# Swapping residues in a minibinder against a DUF3558 domain-containing protein

The target is a DUF3558 domain-containing protein from Comamonadaceae.

Target sequence: MPSPHPLLSFVLALPLLAACSPTFNWRSVPVDGTPLEALMPCKPDAGEREVPLGGLPTRLQMRSCETGGLTFALAWADVGDAVRVPPSLSGWRRASLAGVRVDVARVDEPAVQWVVQVPGAEQSLGLQVTGVDPQGGSVDMRAVHFTHGSVVFQAAVYGQRMDAAALAAFVDGLRLP

Starting binder: MASPEDRERLVEELYRQAQFLLVPVRPSARLEREARRLGIDPEELVEEAYERMLREFREELSA

Predicted structure:
Amino acid sequence: MPSPHPLLSFVLALPLLAACSPTFNWRSVPVDGTPLEALMPCKPDAGEREVPLGGLPTRLQMRSCETGGLTFALAWADVGDAVRVPPSLSGWRRASLAGVRVDVARVDEPAVQWVVQVPGAEQSLGLQVTGVDPQGGSVDMRAVHFTHGSVVFQAAVYGQRMDAAALAAFVDGLRLP
Amino acid sequence: MASPEDRERLVEELYRQAQFLLVPVRPSARLEREARRLGIDPEELVEEAYERMLREFREELSA
């Protein structure tokens, strides 16, 4: 009579360790051709376009990523000559308002200003508004335009609900020598 | 060879998907598949969508 061995095999079910990426996974992002150090909270998409910045054709580079219901954007252009910096900066600030369908005449209103400084920038000018996205929905924008030599930069965050900690992490990650 | 009407429809759809000025735009997978089915290079749609965006904001950017 064969005697089966009553082996109770208890397989300890290891808890499934779900591989979770954090919503904001900050990493260094190259800002090609510039000394800017920058962090972005996700892997960026890249683009490059010629734009009429300050009235002259200018090659602009773009990085963006979307996470946590927010869009993080970094763009820059070397305008080639420091005399082009003031009109380029001024034009880009106005265009940023127009891009979220806010009247550009408001660009100098106190309520639109955002006090923000990028370390090492020669100029650092912030904007804060609630505007309209391309689908007609409400959107908050926080944008800082800043300069170093002949390079003009924009760092911006867009979303329906601005996340103050994520915004601070993005801005605090920007540094020029 | 795609008709001009089909091309215009896809460009318009992609332009409406553009969210913010000077942010890279990528077509959805569905839009890419439809473009390729019609013989349209999706990169050409992206280029045209950006061109329309820049025309809309040229005055502001130009200072």

Every structure here is predicted, and each verdict on binding is computed from those models rather than measured.

## F20N

The starting binder is our first reference. Its F20, in helix 1, rests against target T71, V139 and Y158. Applied to the reference, F20N is predicted to disfavor binding.

Asparagine hydrogen-bonds to target Y158 but gives up the other two contacts. That bond apparently cannot replace a broad hydrophobic ring.

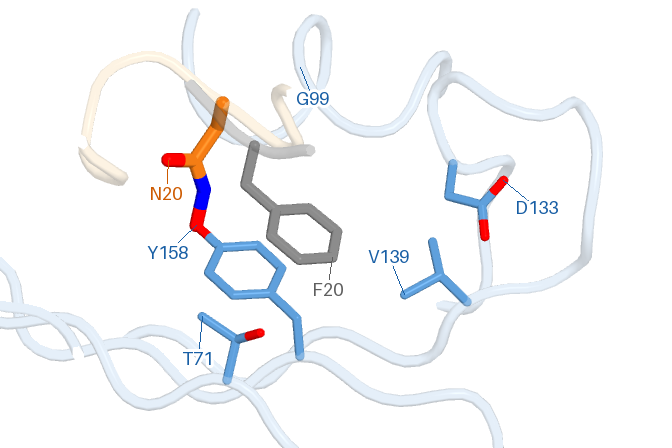
F20N near target T71, V139 and Y158, with the old side chain gray, the new one orange and target residues blue. The close-ups each come from a single predicted structure, whose polar contacts are dashed; some don't hold up in repeat predictions, and the text doesn't count them.

## V23G

The binder's loop residue V23 only grazes target M62, S64 and A73. My read on V23G: probably a loss in predicted affinity.

Glycine still skims target M62, but binder L22 loses target L60. A more flexible backbone may unsettle the neighboring residues.

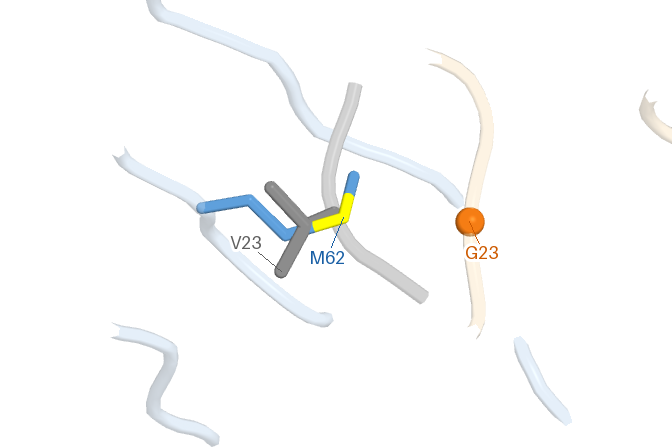
V23G beside target M62, with the old binder laid onto the new pose.

## A18Q+F20K+E60D

Binder A18 has no stable contact, F20 sits against target Y158, and E60, in helix 3, meets target A95 and A98. With A18Q+F20K+E60D, predicted binding heads sharply downward.

No reliable pose emerges. Putting lysine's charge in a hydrophobic spot is a plausible cause, though no swap is isolated.

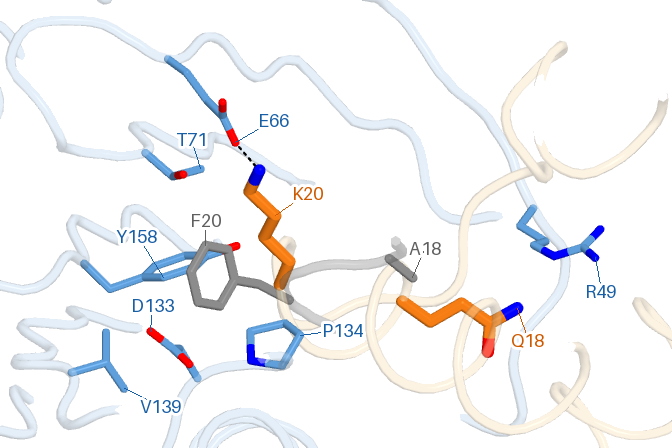
F20K and A18Q near target T71, V139 and Y158.

## Y15K+Q19F+L38R

Binder Y15 and L38 have no lasting contacts, while Q19 brushes target T71 and P134. Applied together, Y15K+Q19F+L38R disfavors modelled binding.

Binder F19 settles against target P134, but F20 loses target T71 and L21 loses target A95. Those losses may outweigh the gain.

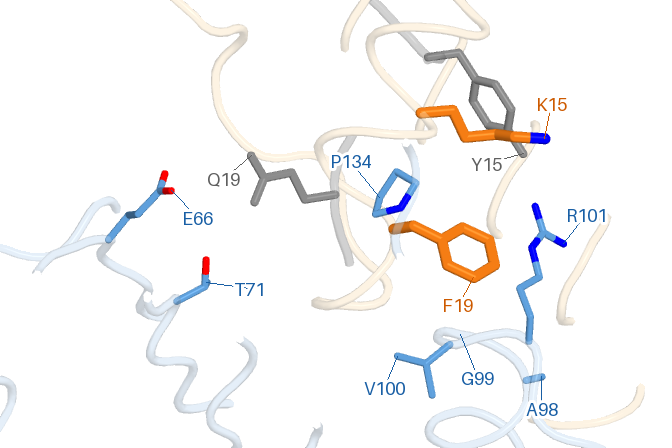
Q19F and Y15K with target T71, R101 and P134.

## Q19Y+E47K+E60V

Binder Q19 lies near target P134, E47 forms a salt bridge with target R49, and E60 touches target A95 and A98. I read Q19Y+E47K+E60V as a probable loss in computed affinity.

The pose shifts. Tyrosine reaches target P134 and valine meets target R94 and A95, but the salt bridge disappears. Reversing the charge opposite an arginine likely contributes.

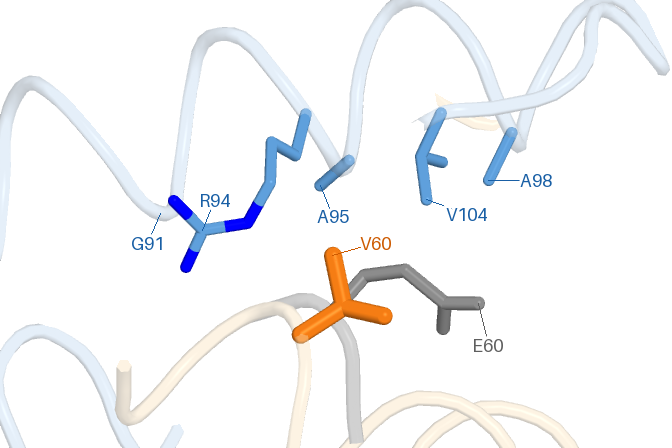
E60V near target R94, A95 and A98.

## L22Y+R58E+L61V

Binder L22 nestles against target L60 and W92, and R58 skims target P52. Binder L61 contacts target P52 and A95, with a backbone hydrogen bond to G54. For L22Y+R58E+L61V, the predicted direction of binding is steeply downward.

The binder cannot be placed with confidence. Reshaping two interface leucines at once may spoil the hydrophobic fit.

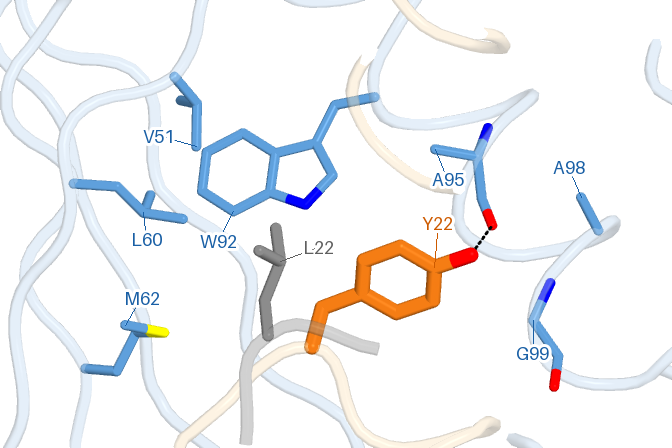
L22Y among target L60, M62 and W92.

## R16W+Y50E+S62E

Binder R16 makes a backbone hydrogen bond with target Q135, Y50 leans on target R49 and M62, and S62 bonds backbone to backbone with target P52 and G55. On the reference, R16W+Y50E+S62E is expected to disfavor binding.

The pose is too uncertain to read contacts from. Losing the tyrosine ring is one possible cost.

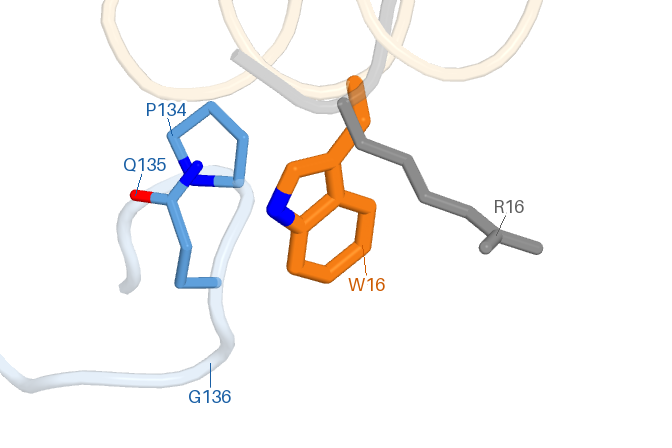
R16W near target P134, Q135 and G136, with the variant laid onto the earlier pose.

## L54I+A63G

Binder L54, in helix 3, touches target V51, while the terminal A63 grazes target P87, G91 and R94. My read on L54I+A63G: probably a gain in predicted affinity.

Isoleucine reaches both V51 and P52 on the target, and glycine stays peripheral. Isoleucine's branching may suit this nonpolar patch, although either swap could be responsible. Both carry forward as the new reference.

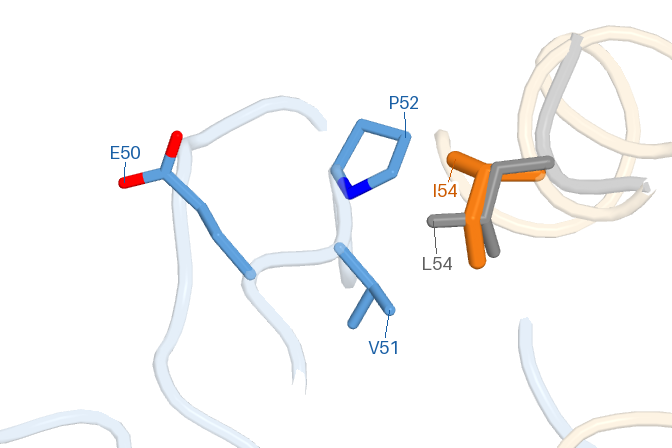
L54I beside target E50, V51 and P52.

## F20V+R26W+Y50F

Binder F20 meets the target's Y158 patch, R26 pairs with target D45, and Y50 rests on target R49 and M62. F20V+R26W+Y50F sends predicted binding far downward.

There is no dependable pose. Shrinking a hydrophobic anchor while removing a salt bridge could explain the drop.

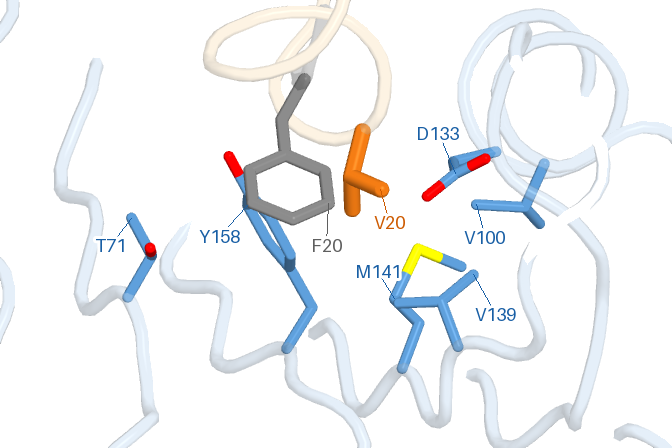
F20V among target T71, V139 and Y158.

## V23G on the L54I+A63G reference

Binder V23 still makes only glancing contact with target M62, S64 and A73. Applied to this reference, V23G strongly disfavors computed binding.

Its neighbors lose contacts: L21 with target A95, L22 with target W92, and P24 with target D45. Valine seems to help organize this version of the loop despite touching so little itself.

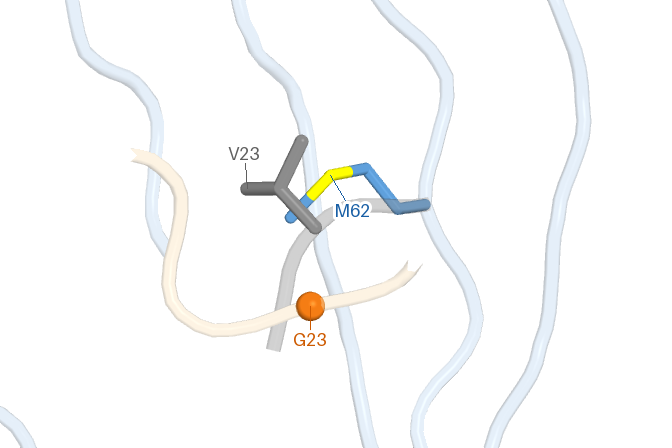
V23G near target M62, with the old binder overlaid on the new pose.

## F20A+E47K+E60I

Binder F20 covers target T71, V139 and Y158, E47 pairs with target R49, and E60 lies along target R94, A95 and A98. I read F20A+E47K+E60I as probably a large loss in modelled affinity.

No trustworthy pose results. Removing both the ring and the charge pair may overwhelm whatever isoleucine does.

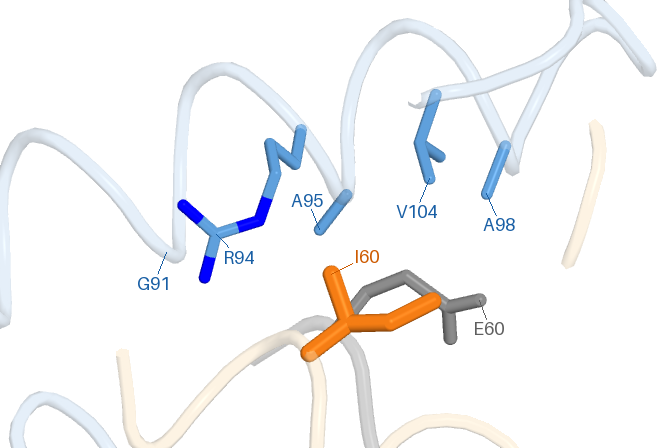
E60I near target R94, A95 and A98.

## Q17M+P24F

Binder Q17 brushes target Q135, and the loop's P24 spans target strand residues D45 to G47 and M62 to S64. With Q17M+P24F, predicted binding moves downward.

Phenylalanine holds only target D45 and G47, methionine skims target P134, and binder Y50 loses target M62. The ring may be poorly seated here, but its effect cannot be separated from methionine's.

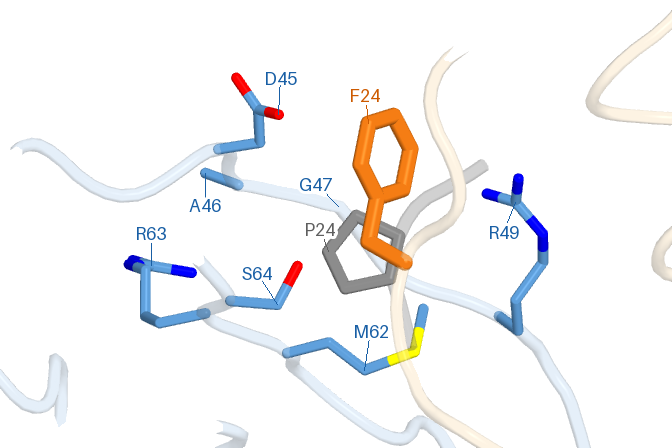
P24F with target D45, G47 and M62.

## P24F+E32R+E60I

Binder P24 sits on those same strands, E32 in helix 2 has no regular partner, and E60 meets target R94, A95 and A98. Applied to the reference, P24F+E32R+E60I is predicted to favor binding.

This time phenylalanine covers target D45, A46, G47, M62 and S64. Binder I60 presses against target R94 and A95, with a backbone hydrogen bond to R94, while binder R32 stays unengaged. Better nonpolar packing is a reasonable guess, but P24F and E60I have each appeared in losing designs, so credit belongs to the combination. It becomes the reference.

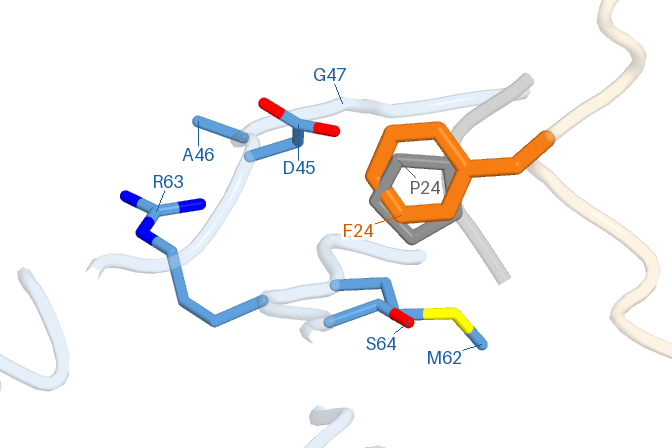
P24F with target D45, A46, G47, M62 and S64.

## V23G+E59D

Binder V23 now lies against target G47, E48, R49, L60 and M62, while E59 just reaches target R94. My read on V23G+E59D: probably no real difference in predicted affinity.

Glycine makes a backbone hydrogen bond to target R49, and binder L22 regains target W92. These may offset the missing side chain in this altered loop. Aspartate stays marginal, and the reference is unchanged.

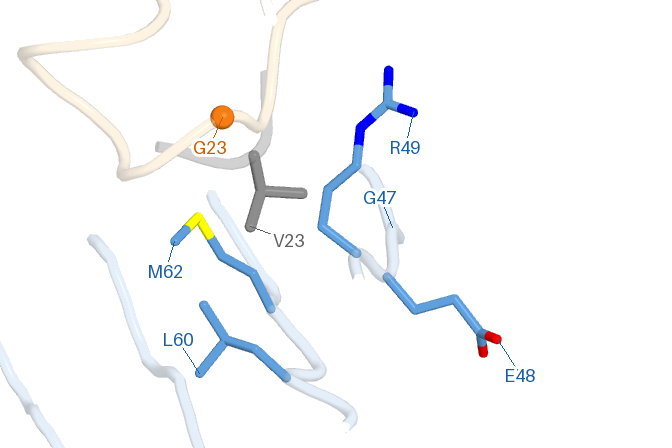
V23G among target G47, E48, R49, L60 and M62.

## Y15V

Binder Y15, in helix 1, has no persistent contact with the target. For Y15V, the predicted direction of binding is upward.

Valine finds no partner either, and binder F20 loses target D133, so the contacts do not explain the gain. The swap joins the reference.

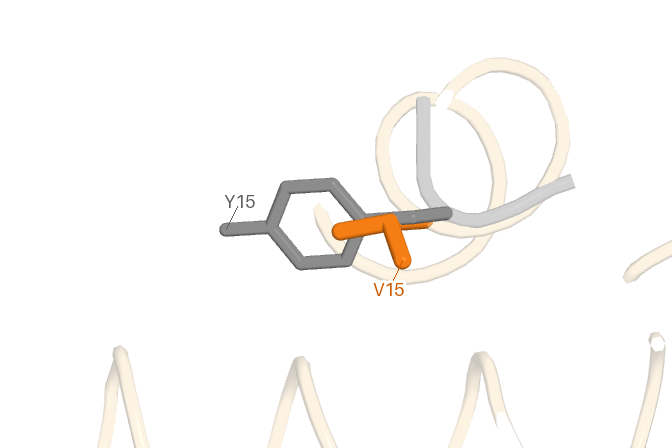
Y15V, with no target residue close enough to draw.

## F57Y+R58L

In helix 3, binder F57 fits against target A95, A98 and G99, and R58 touches target P52. Applied to the reference, F57Y+R58L heavily disfavors modelled binding.

Leucine keeps the contact with target P52, but tyrosine merely grazes target A95. Its added hydroxyl may not fit that snug, nonpolar surface, though R58L could also contribute.

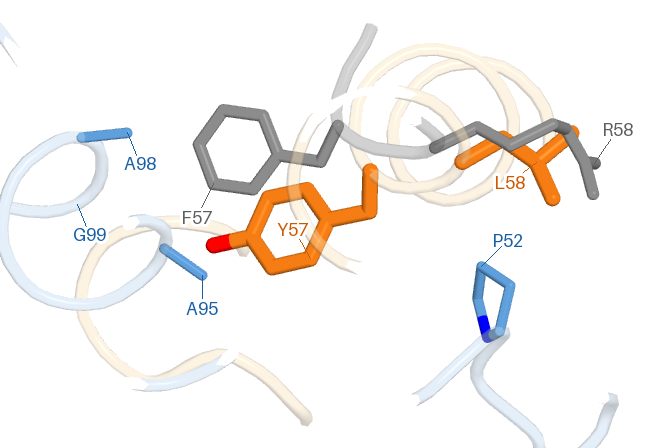
F57Y and R58L near target P52, A95, A98 and G99.

## Y15V+P24F+E32R+L54I+E60I+A63G

The best design carries these swaps. Its modelled interface is confident, and it is predicted to bind far better than the start.

Final binder: MASPEDRERLVEELVRQAQFLLVFVRPSARLRREARRLGIDPEELVEEAYERMIREFREILSG

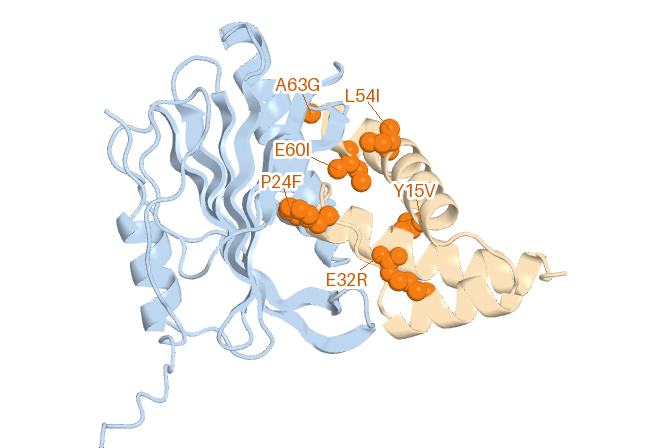
The final complex, with the target pale blue, the binder pale orange and side chains that differ from the start as orange spheres.

## What this target wants

The predictions favor a hydrophobic interface supported by salt bridges. The best binder keeps phenylalanine at 20, against target V100, P134 and Y158, and at 57, against the small helical residues A95, A98 and G99. Its nonpolar loop of L22, V23 and F24 covers the target's strands. Aliphatic I54, I60 and L61 meet the target around P52 and A95. A positive residue at binder 26 complements target D45, a negative one at 47 complements target R49, and binder Y50 lies against that same arginine.

Single swaps argue against asparagine at binder 20, and against glycine at 23 while proline follows it. Combined swaps suggest, less firmly, avoiding a small or charged residue at 20, a charge reversal at 47, a hydroxyl at 57, or disturbing the leucines at 22 and 61.